# Stepwise changes to a minibinder against an AAA-ATPase-like domain-containing protein

The target was an AAA-ATPase-like domain-containing protein from Lachnospiraceae.

Target sequence: METISFFDYKEDYYHGFLAGLLKMMDGYILKSNRESGLGRSDLLLLSPAYEGVAVIMELKIADSFAQLNDSARQALCQIKEKKYDAELKLEGYHTFIYYGISFYKKLCRVIAE

Starting binder sequence: MERVYDFDLDELEEAGKDDPIVYPIYLELQYLNDVESGRTTEESQRRIAEAADVVSEKVRAFFERLRQ

Predicted starting complex, target first:
């Protein structure tokens, strides 16, 4: 049995802030916490469908500086394992950029594919 | 191709010049740093507002480059 924190206030902060900045863009659609048959992605930035470009982002909080890299790679792996791009491919999206993002205090590790 | 970034604020600022997702992350951590250092909320909000157009332009340029 694990002790449950009421909520991870820092993860919500990072997620909400990034989402807020990206929502300010004309012509692109930001979706957060989109459910799919395999799971739920953190952030998704979509071009118009005729452009067919999607950016899929997963955010994690590292427990220490030493874990920044592993957490970012775990985020990327989650995007692939949960197949967050699958429904988008059926909708006609064909160019995908994946971001695994890990935060530790004021530091981050970003891995993009 | 995998791109890997490992950042404090200075490295984020530089990397964000050419990456449309890294730049908003830089702004987020800069804002957190501003709040922790005692800068006023008004000053921080103004900086973010001024940066919003930059974010939009970077993303648009990024997608335009992918079309080519």
């Amino acid at each position: 049995m694990e002790t449950i924190s009421f909520f991870d206030y820092k993860e919500d902060y990072y997620h909400g802030f990034l989402a807020g900045l990206l929502k300010m863009m004309d012509g692109y659609i930001l979706k957060s916490n989109r459910e799919s048959g395999l799971g739920r992605s953190d952030l998704l930035l979509l071009s118009p469908a005729y452009e067919g470009v999607a950016v899929i982002m997963e955010l994690k909080i590292a427990d220490s500086f030493a874990q920044l890299n592993d957490s970012a790679r775990q985020a990327l792996c989650q995007i692939k394992e949960k197949k967050y791009d699958a429904e988008l491919k059926l909708e006609g999206y064909h160019t995908f950029i994946y971001y695994g993002i890990s935060f530790y205090k004021k530091l981050c590790r970003v891995i993009a594919e | 191709m995998e791109r890997v970034y490992d950042f404090d604020l200075d490295e984020l600022e530089e990397a964000g010049k050419d990456d449309p997702i890294v730049y908003p992350i830089y702004l987020e951590l800069q804002y957190l740093n501003d709040v922790e250092s005692g800068r006023t909320t008004e000053e921080s909000q103004r900086r973010i507002a001024e940066a919003a157009d930059v974010v939009s332009e970077k993303v648009r340029a990024f997608f335009e480059r992918l079309r080519q």

All structures and binding outcomes described here were computed, not measured.

## Step 1: P24W, S56W, F63I and R67H

This variant behaved as a compromised binder in the prediction, and the starting design remained the incumbent. Binder Pro24 had rested against target Leu18 and Leu21, and binder Phe63 against a largely hydrophobic patch including target Tyr28, Leu45, Val53 and Val55. The variant could not be placed reliably, so crowding by tryptophan and underfilling by isoleucine remained only possible explanations.

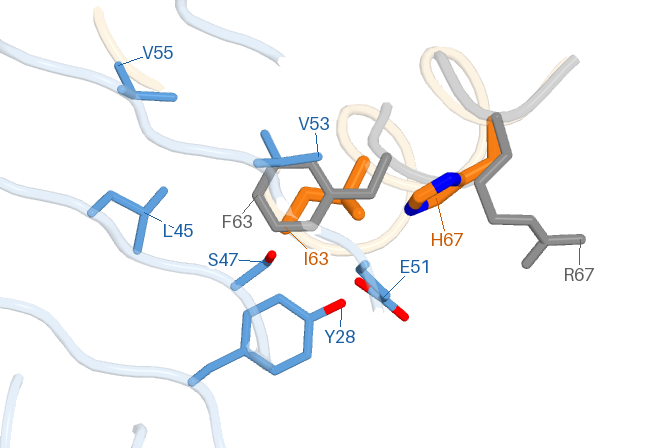
F63I and R67H are shown near target Tyr28, Leu45, Glu51 and Val53, with old side chains gray, new ones orange and target residues blue. Only one of the repeated predictions is pictured each time, with dashes for its possible hydrogen bonds; a bond that most other predictions lack is treated as absent in the text.

## Step 2: D6T and L32M

These changes were expected to strengthen binding and were carried forward. On the binder's strand, Thr6 formed a hydrogen bond to target Arg109, which aspartate had only grazed. In helix 2, Met32 kept leucine's contact with target Lys106 and also reached target Phe7, Tyr9, Tyr13 and Tyr14. Flexible, polarizable methionine suits such aromatic clusters, although either change could have supplied the gain.

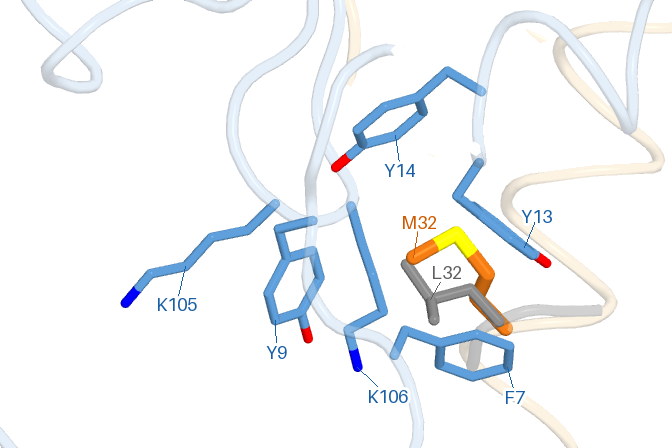
L32M is shown with target Phe7, Tyr9, Tyr13, Tyr14 and Lys106.

## Step 3: M1E and F62M

The modeled complex suggested that this pair tightened binding, and the variant became the incumbent. Binder position 1 stayed peripheral. In helix 3, Phe62 had touched target Ile97, whereas Met62 also reached target Val55, perhaps because a flexible chain settled more easily against these branched residues.

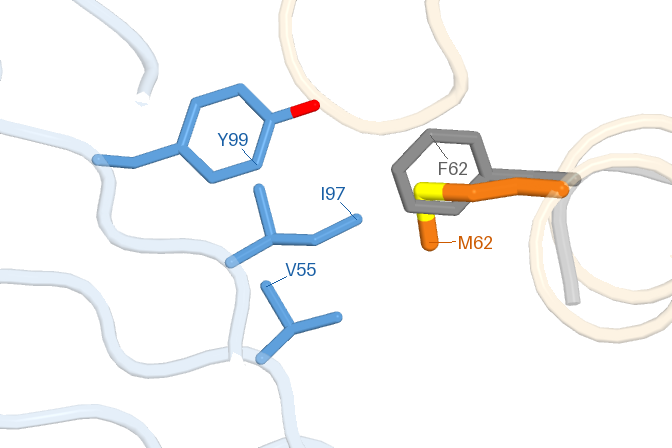
F62M is shown with target Val55, Ile97 and Tyr99.

## Step 4: E1Q and F63M

The variant was predicted to be a poorer binder than the incumbent and was dropped. Binder Met63 retained contact with target Tyr28, Leu45 and Val53 but lost the ring's contacts with target Leu46, Ser47 and Val55. Because binder position 1 remained marginal, incomplete coverage of this broad patch was the likelier cause.

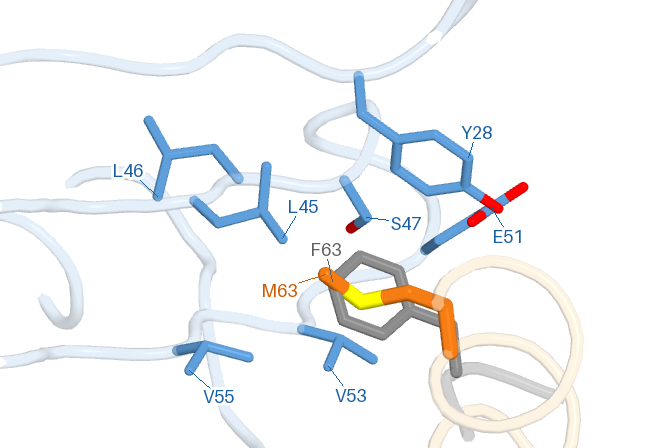
F63M is shown with target Tyr28, Leu45, Leu46, Ser47, Val53 and Val55.

## Step 5: E36D and A52M

The expectation was that these changes left binding about the same, so the incumbent stood. Binder Asp36, in helix 2, preserved glutamate's hydrogen bond to target Ser5 and added one to the backbone of target Phe6. Binder Met52, in helix 3, reached target Leu21 as well as Met24. Losses elsewhere, including packing on target Phe17 and Leu18, may have offset these additions.

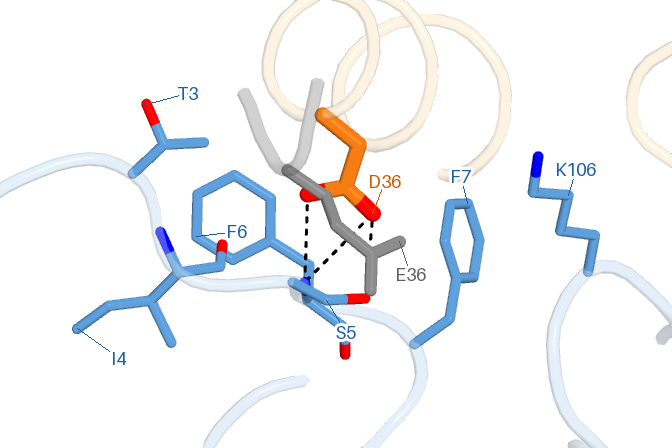
E36D is shown with target Ser5, Phe6, Phe7 and Lys106.

## Step 6: E2R, R3E, E28L and M32L

Modeling suggested that this set loosened binding, and it was not kept. Binder Arg2 lost glutamate's salt bridge to target Arg73, and binder Glu3 lacked the earlier backbone hydrogen bond to target Ala112. Binder Leu28 widened its aromatic contacts, but Leu32 retained only target Tyr13 from methionine's cluster. Weaker strand pairing and the retreat at position 32 plausibly outweighed any benefit at position 28.

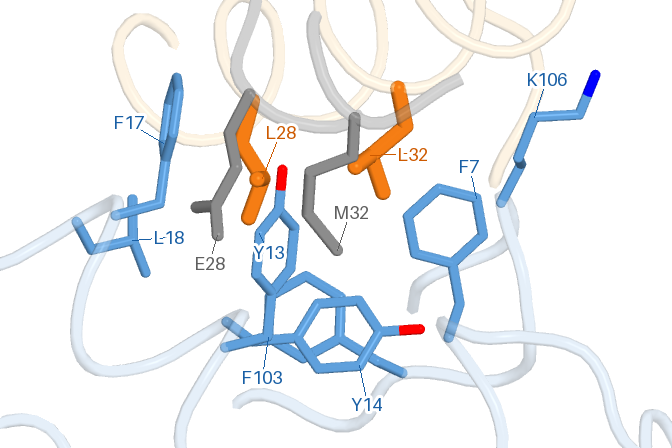
E28L and M32L are shown with target Tyr13, Tyr14, Phe17 and Phe103.

## Step 7: D19M and E36K

This variant behaved as a severely compromised binder in the model and was discarded. Binder Asp19, in a loop, had hydrogen-bonded to target Tyr99, and binder Glu36 to target Ser5. Neither methionine nor lysine can replace a carboxylate as an acceptor for these hydroxyls. That may have mattered, but no dependable structure emerged to confirm it.

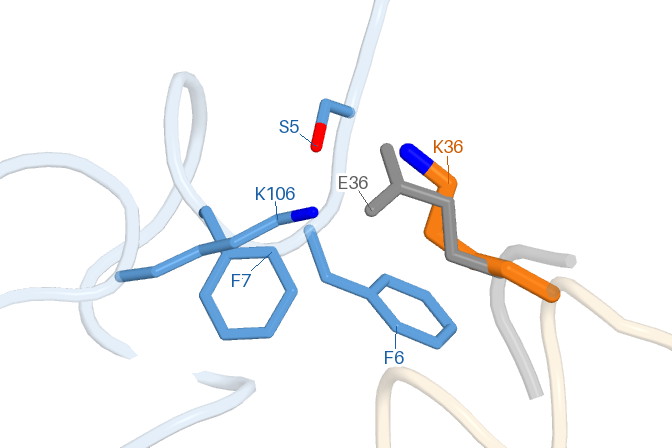
E36K is laid onto the earlier design's pose, near target Ser5, Phe6, Phe7 and Lys106.

## Step 8: L29Y and V35I

These helix 2 changes were expected to weaken binding, and the incumbent was retained. Binder Leu29 had touched target Phe103; Tyr29 added target Phe7, Lys10, Lys106 and Leu107, with a hydrogen bond to the last residue's backbone. Binder Ile35, like valine, met target Phe6. However, binder Ile21, Ile25 and Tyr31 lost contact with target Leu22, Leu18 and Phe17, respectively, suggesting that the extra bulk unseated the helix.

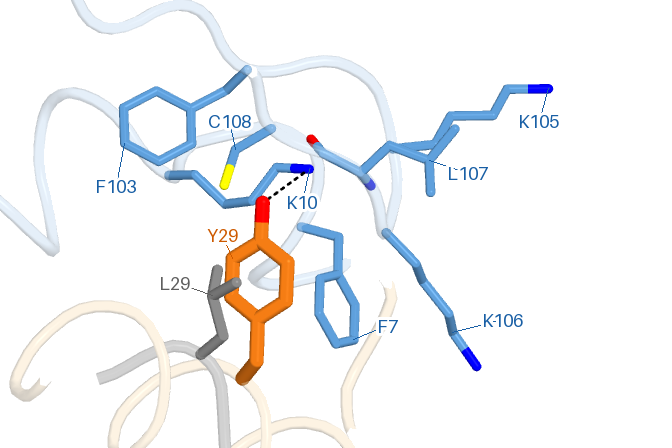
L29Y is shown with target Phe7, Lys10, Phe103, Lys106 and Leu107.

## Step 9: D19V and M62I

The model pointed to much looser binding for this pair, which was rejected. No trustworthy complex was obtained. Binder Val19 could not reproduce aspartate's side-chain hydrogen bond to target Tyr99, and branched Ile62 may have lacked methionine's reach toward target Val55 and Ile97. Both replacements of binder Asp19 thus accompanied large setbacks, though neither was made alone.

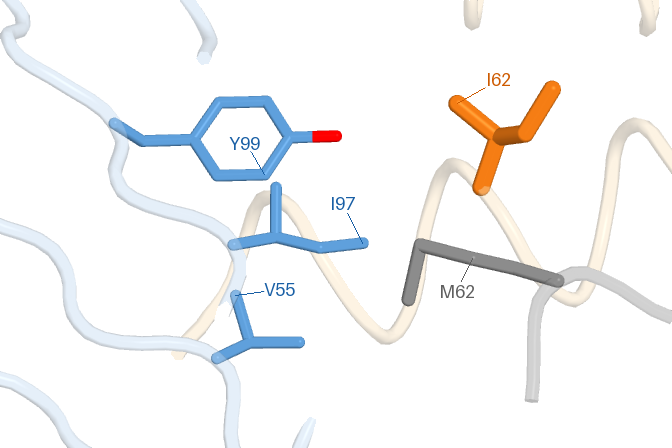
M62I is laid onto the earlier design's pose, near target Val55, Ile97 and Tyr99.

## Step 10: E2I, L9P, E36F and A52L

The variant was computed to be an improved binder and became the incumbent. Binder Phe36 gave up the hydrogen bond to target Ser5 and instead lay against that residue and target Phe6. Binder Leu52 extended alanine's contact with target Met24 to target Leu21. Binder Pro9 kept a loop contact with target Lys106, while Ile2 surrendered the salt bridge to target Arg73. Added nonpolar packing apparently outweighed the polar losses.

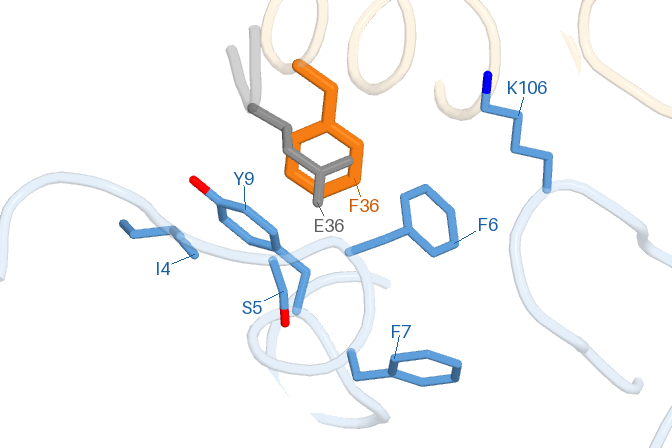
E36F is shown with target Ser5, Phe6, Phe7 and Lys106.

## Step 11: V22L and F36E

This pair was expected to weaken binding greatly and was set aside. Binder Leu22, in helix 2, touched target Val110 as valine had. Binder Glu36 left target Ser5 and Phe6 for a salt bridge with target Lys106, and binder Met32 also lost target Phe6. The charge pair seemed a poor substitute for covering that ring, although Leu22 could have contributed.

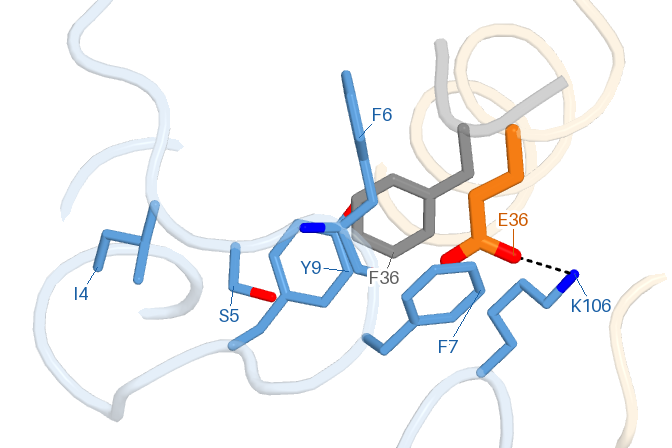
F36E is shown with target Ser5, Phe6, Phe7 and Lys106.

## Step 12: P24A and N33D

The modeled complex indicated looser binding with these helix 2 changes, and the incumbent stayed. Binder Ala24 only skimmed target Leu18 and Leu21, against which the proline ring had rested. Binder Asp33 turned asparagine's hydrogen bond to target Lys106 into a salt bridge. Lost hydrophobic contact, or the cost of desolvating a new charge, could have explained the decline.

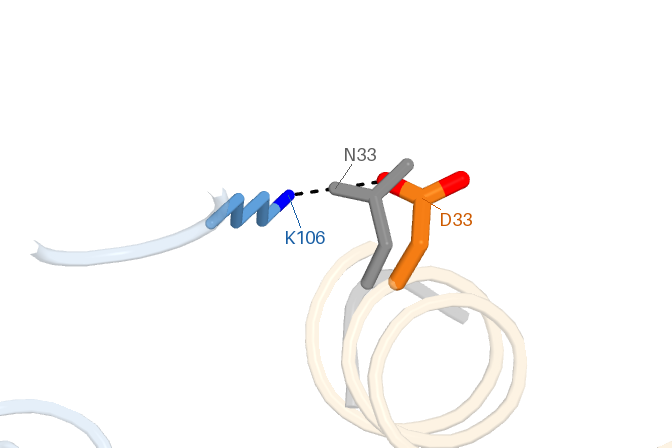
N33D is shown with target Lys106.

## Step 13: E28I and S56R

This variant behaved as an improved binder in the prediction and replaced the incumbent. Binder Glu28 had lain against target Tyr14 and Phe17, whereas Ile28 met target Phe17 and Leu18, a nonpolar surface better suited to an uncharged side chain. In helix 3, binder Arg56 kept serine's contact with target Met25 and added a hydrogen bond to the backbone of target Met24. Either change could have helped.

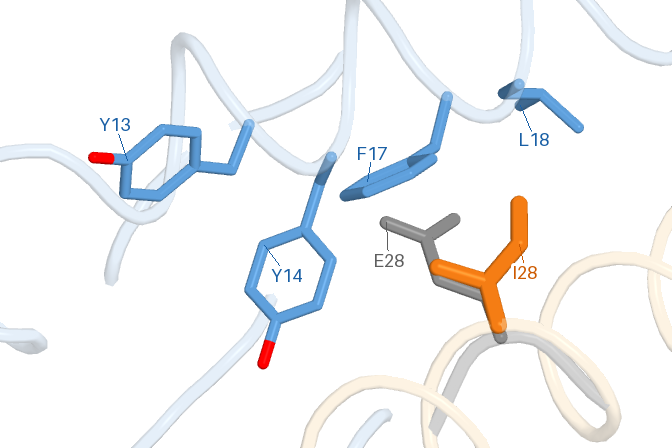
E28I is shown with target Tyr13, Tyr14, Phe17 and Leu18.

## Step 14: P24A and I48V

Much weaker binding was expected from these changes, and neither was kept. Binder Ala24 lost proline's packing against target Leu21. In helix 3, Ile48 had merely brushed that leucine, and Val48 made no lasting target contact. Binder Ile21 also lost target Leu22 and Val55, so the smaller side chains may have loosened the surrounding hydrophobic interface.

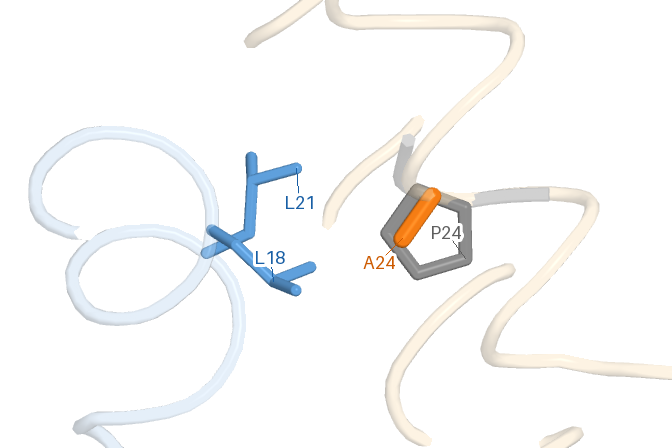
P24A is shown with target Leu18 and Leu21.

## Step 15: D8S and N33D

The variant was modeled as a severely compromised binder, leaving the incumbent in place. Binder loop position 8 was marginal before and after, and binder Asp33 again formed a salt bridge with target Lys106. Binder Pro9, Ile25 and Met62 lost target Lys106, Leu18 and Ile97, respectively, but other contacts appeared. These shifts did not readily explain so large a decline.

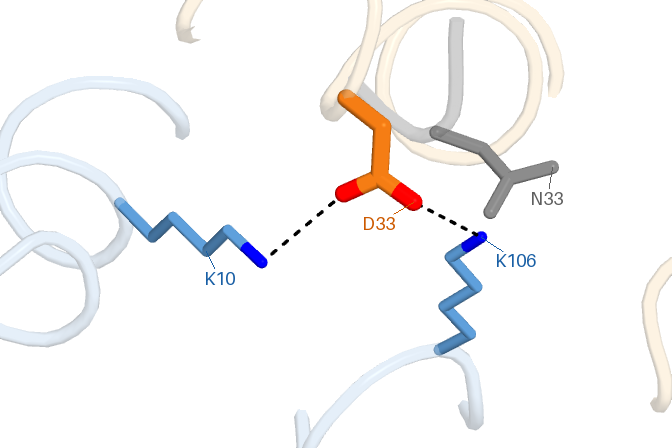
N33D is shown with target Lys10 and Lys106.

## Step 16: E1D and M62Q

The modeled complex suggested that this pair loosened binding, and it was not adopted. Binder Asp1 remained peripheral, and Gln62 touched target Ile97 as methionine had. The contacts alone offered no explanation, but a polar amide probably suited this hydrophobic spot less well than a thioether.

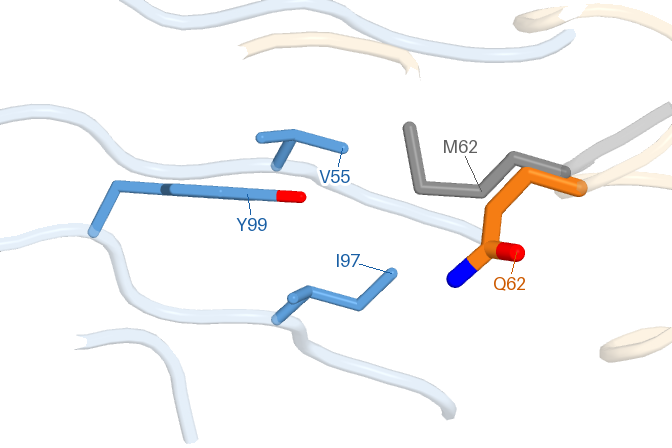
M62Q is shown with target Val55, Ile97 and Tyr99.

## The resulting design

The best design was the incumbent from step 13, carrying M1E, E2I, D6T, L9P, E28I, L32M, E36F, A52L, S56R and F62M. It was predicted to bind far better than the starting design, and its interface was modeled with confidence.

Final binder sequence: EIRVYTFDPDELEEAGKDDPIVYPIYLILQYMNDVFSGRTTEESQRRIAEALDVVREKVRAMFERLRQ

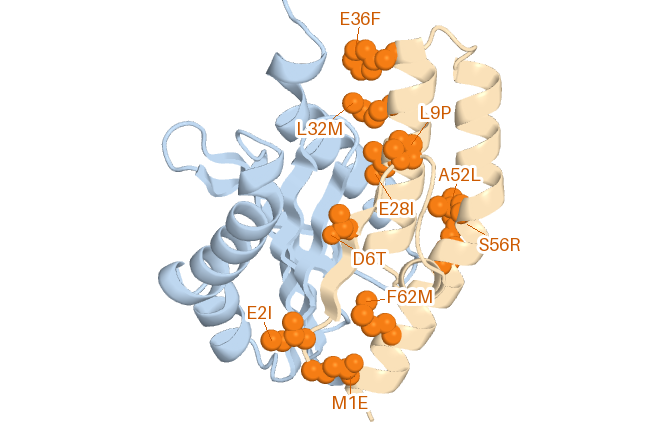
The whole final complex is shown with the target pale blue, the binder pale orange and side chains differing from the start as orange spheres.

## What this target wants from a binder

The predictions favored a broad hydrophobic interface beside a paired strand, in which binder Arg3, Tyr5 and Phe7 made backbone hydrogen bonds to target Ala112, Val110 and Cys108. Because changes always came in groups, the preferences at single positions were inferred.

On binder helix 2, the favored design kept Ile21, Pro24 and Ile25 against nonpolar target residues, and offered aliphatic Ile28, flexible Met32 and aromatic Phe36 to the target's aromatic cluster. On helix 3, it used nonpolar Leu52 and Met62, a long hydrogen-bond donor in Arg56, and the broad ring of Phe63. Binder Thr6, Asp19 and Asn33 supplied hydrogen bonds to target Arg109, Tyr99 and Lys106.

The predictions disfavored variants that replaced binder Asp19, Pro24 or Phe63, enlarged Leu29 to tyrosine, or put isoleucine or glutamine at position 62. They also disfavored those that introduced acidic residues at binder position 33 or 36 paired with target Lys106. New salt bridges and extra local contacts were no assurance of stronger predicted binding when hydrophobic packing was lost elsewhere.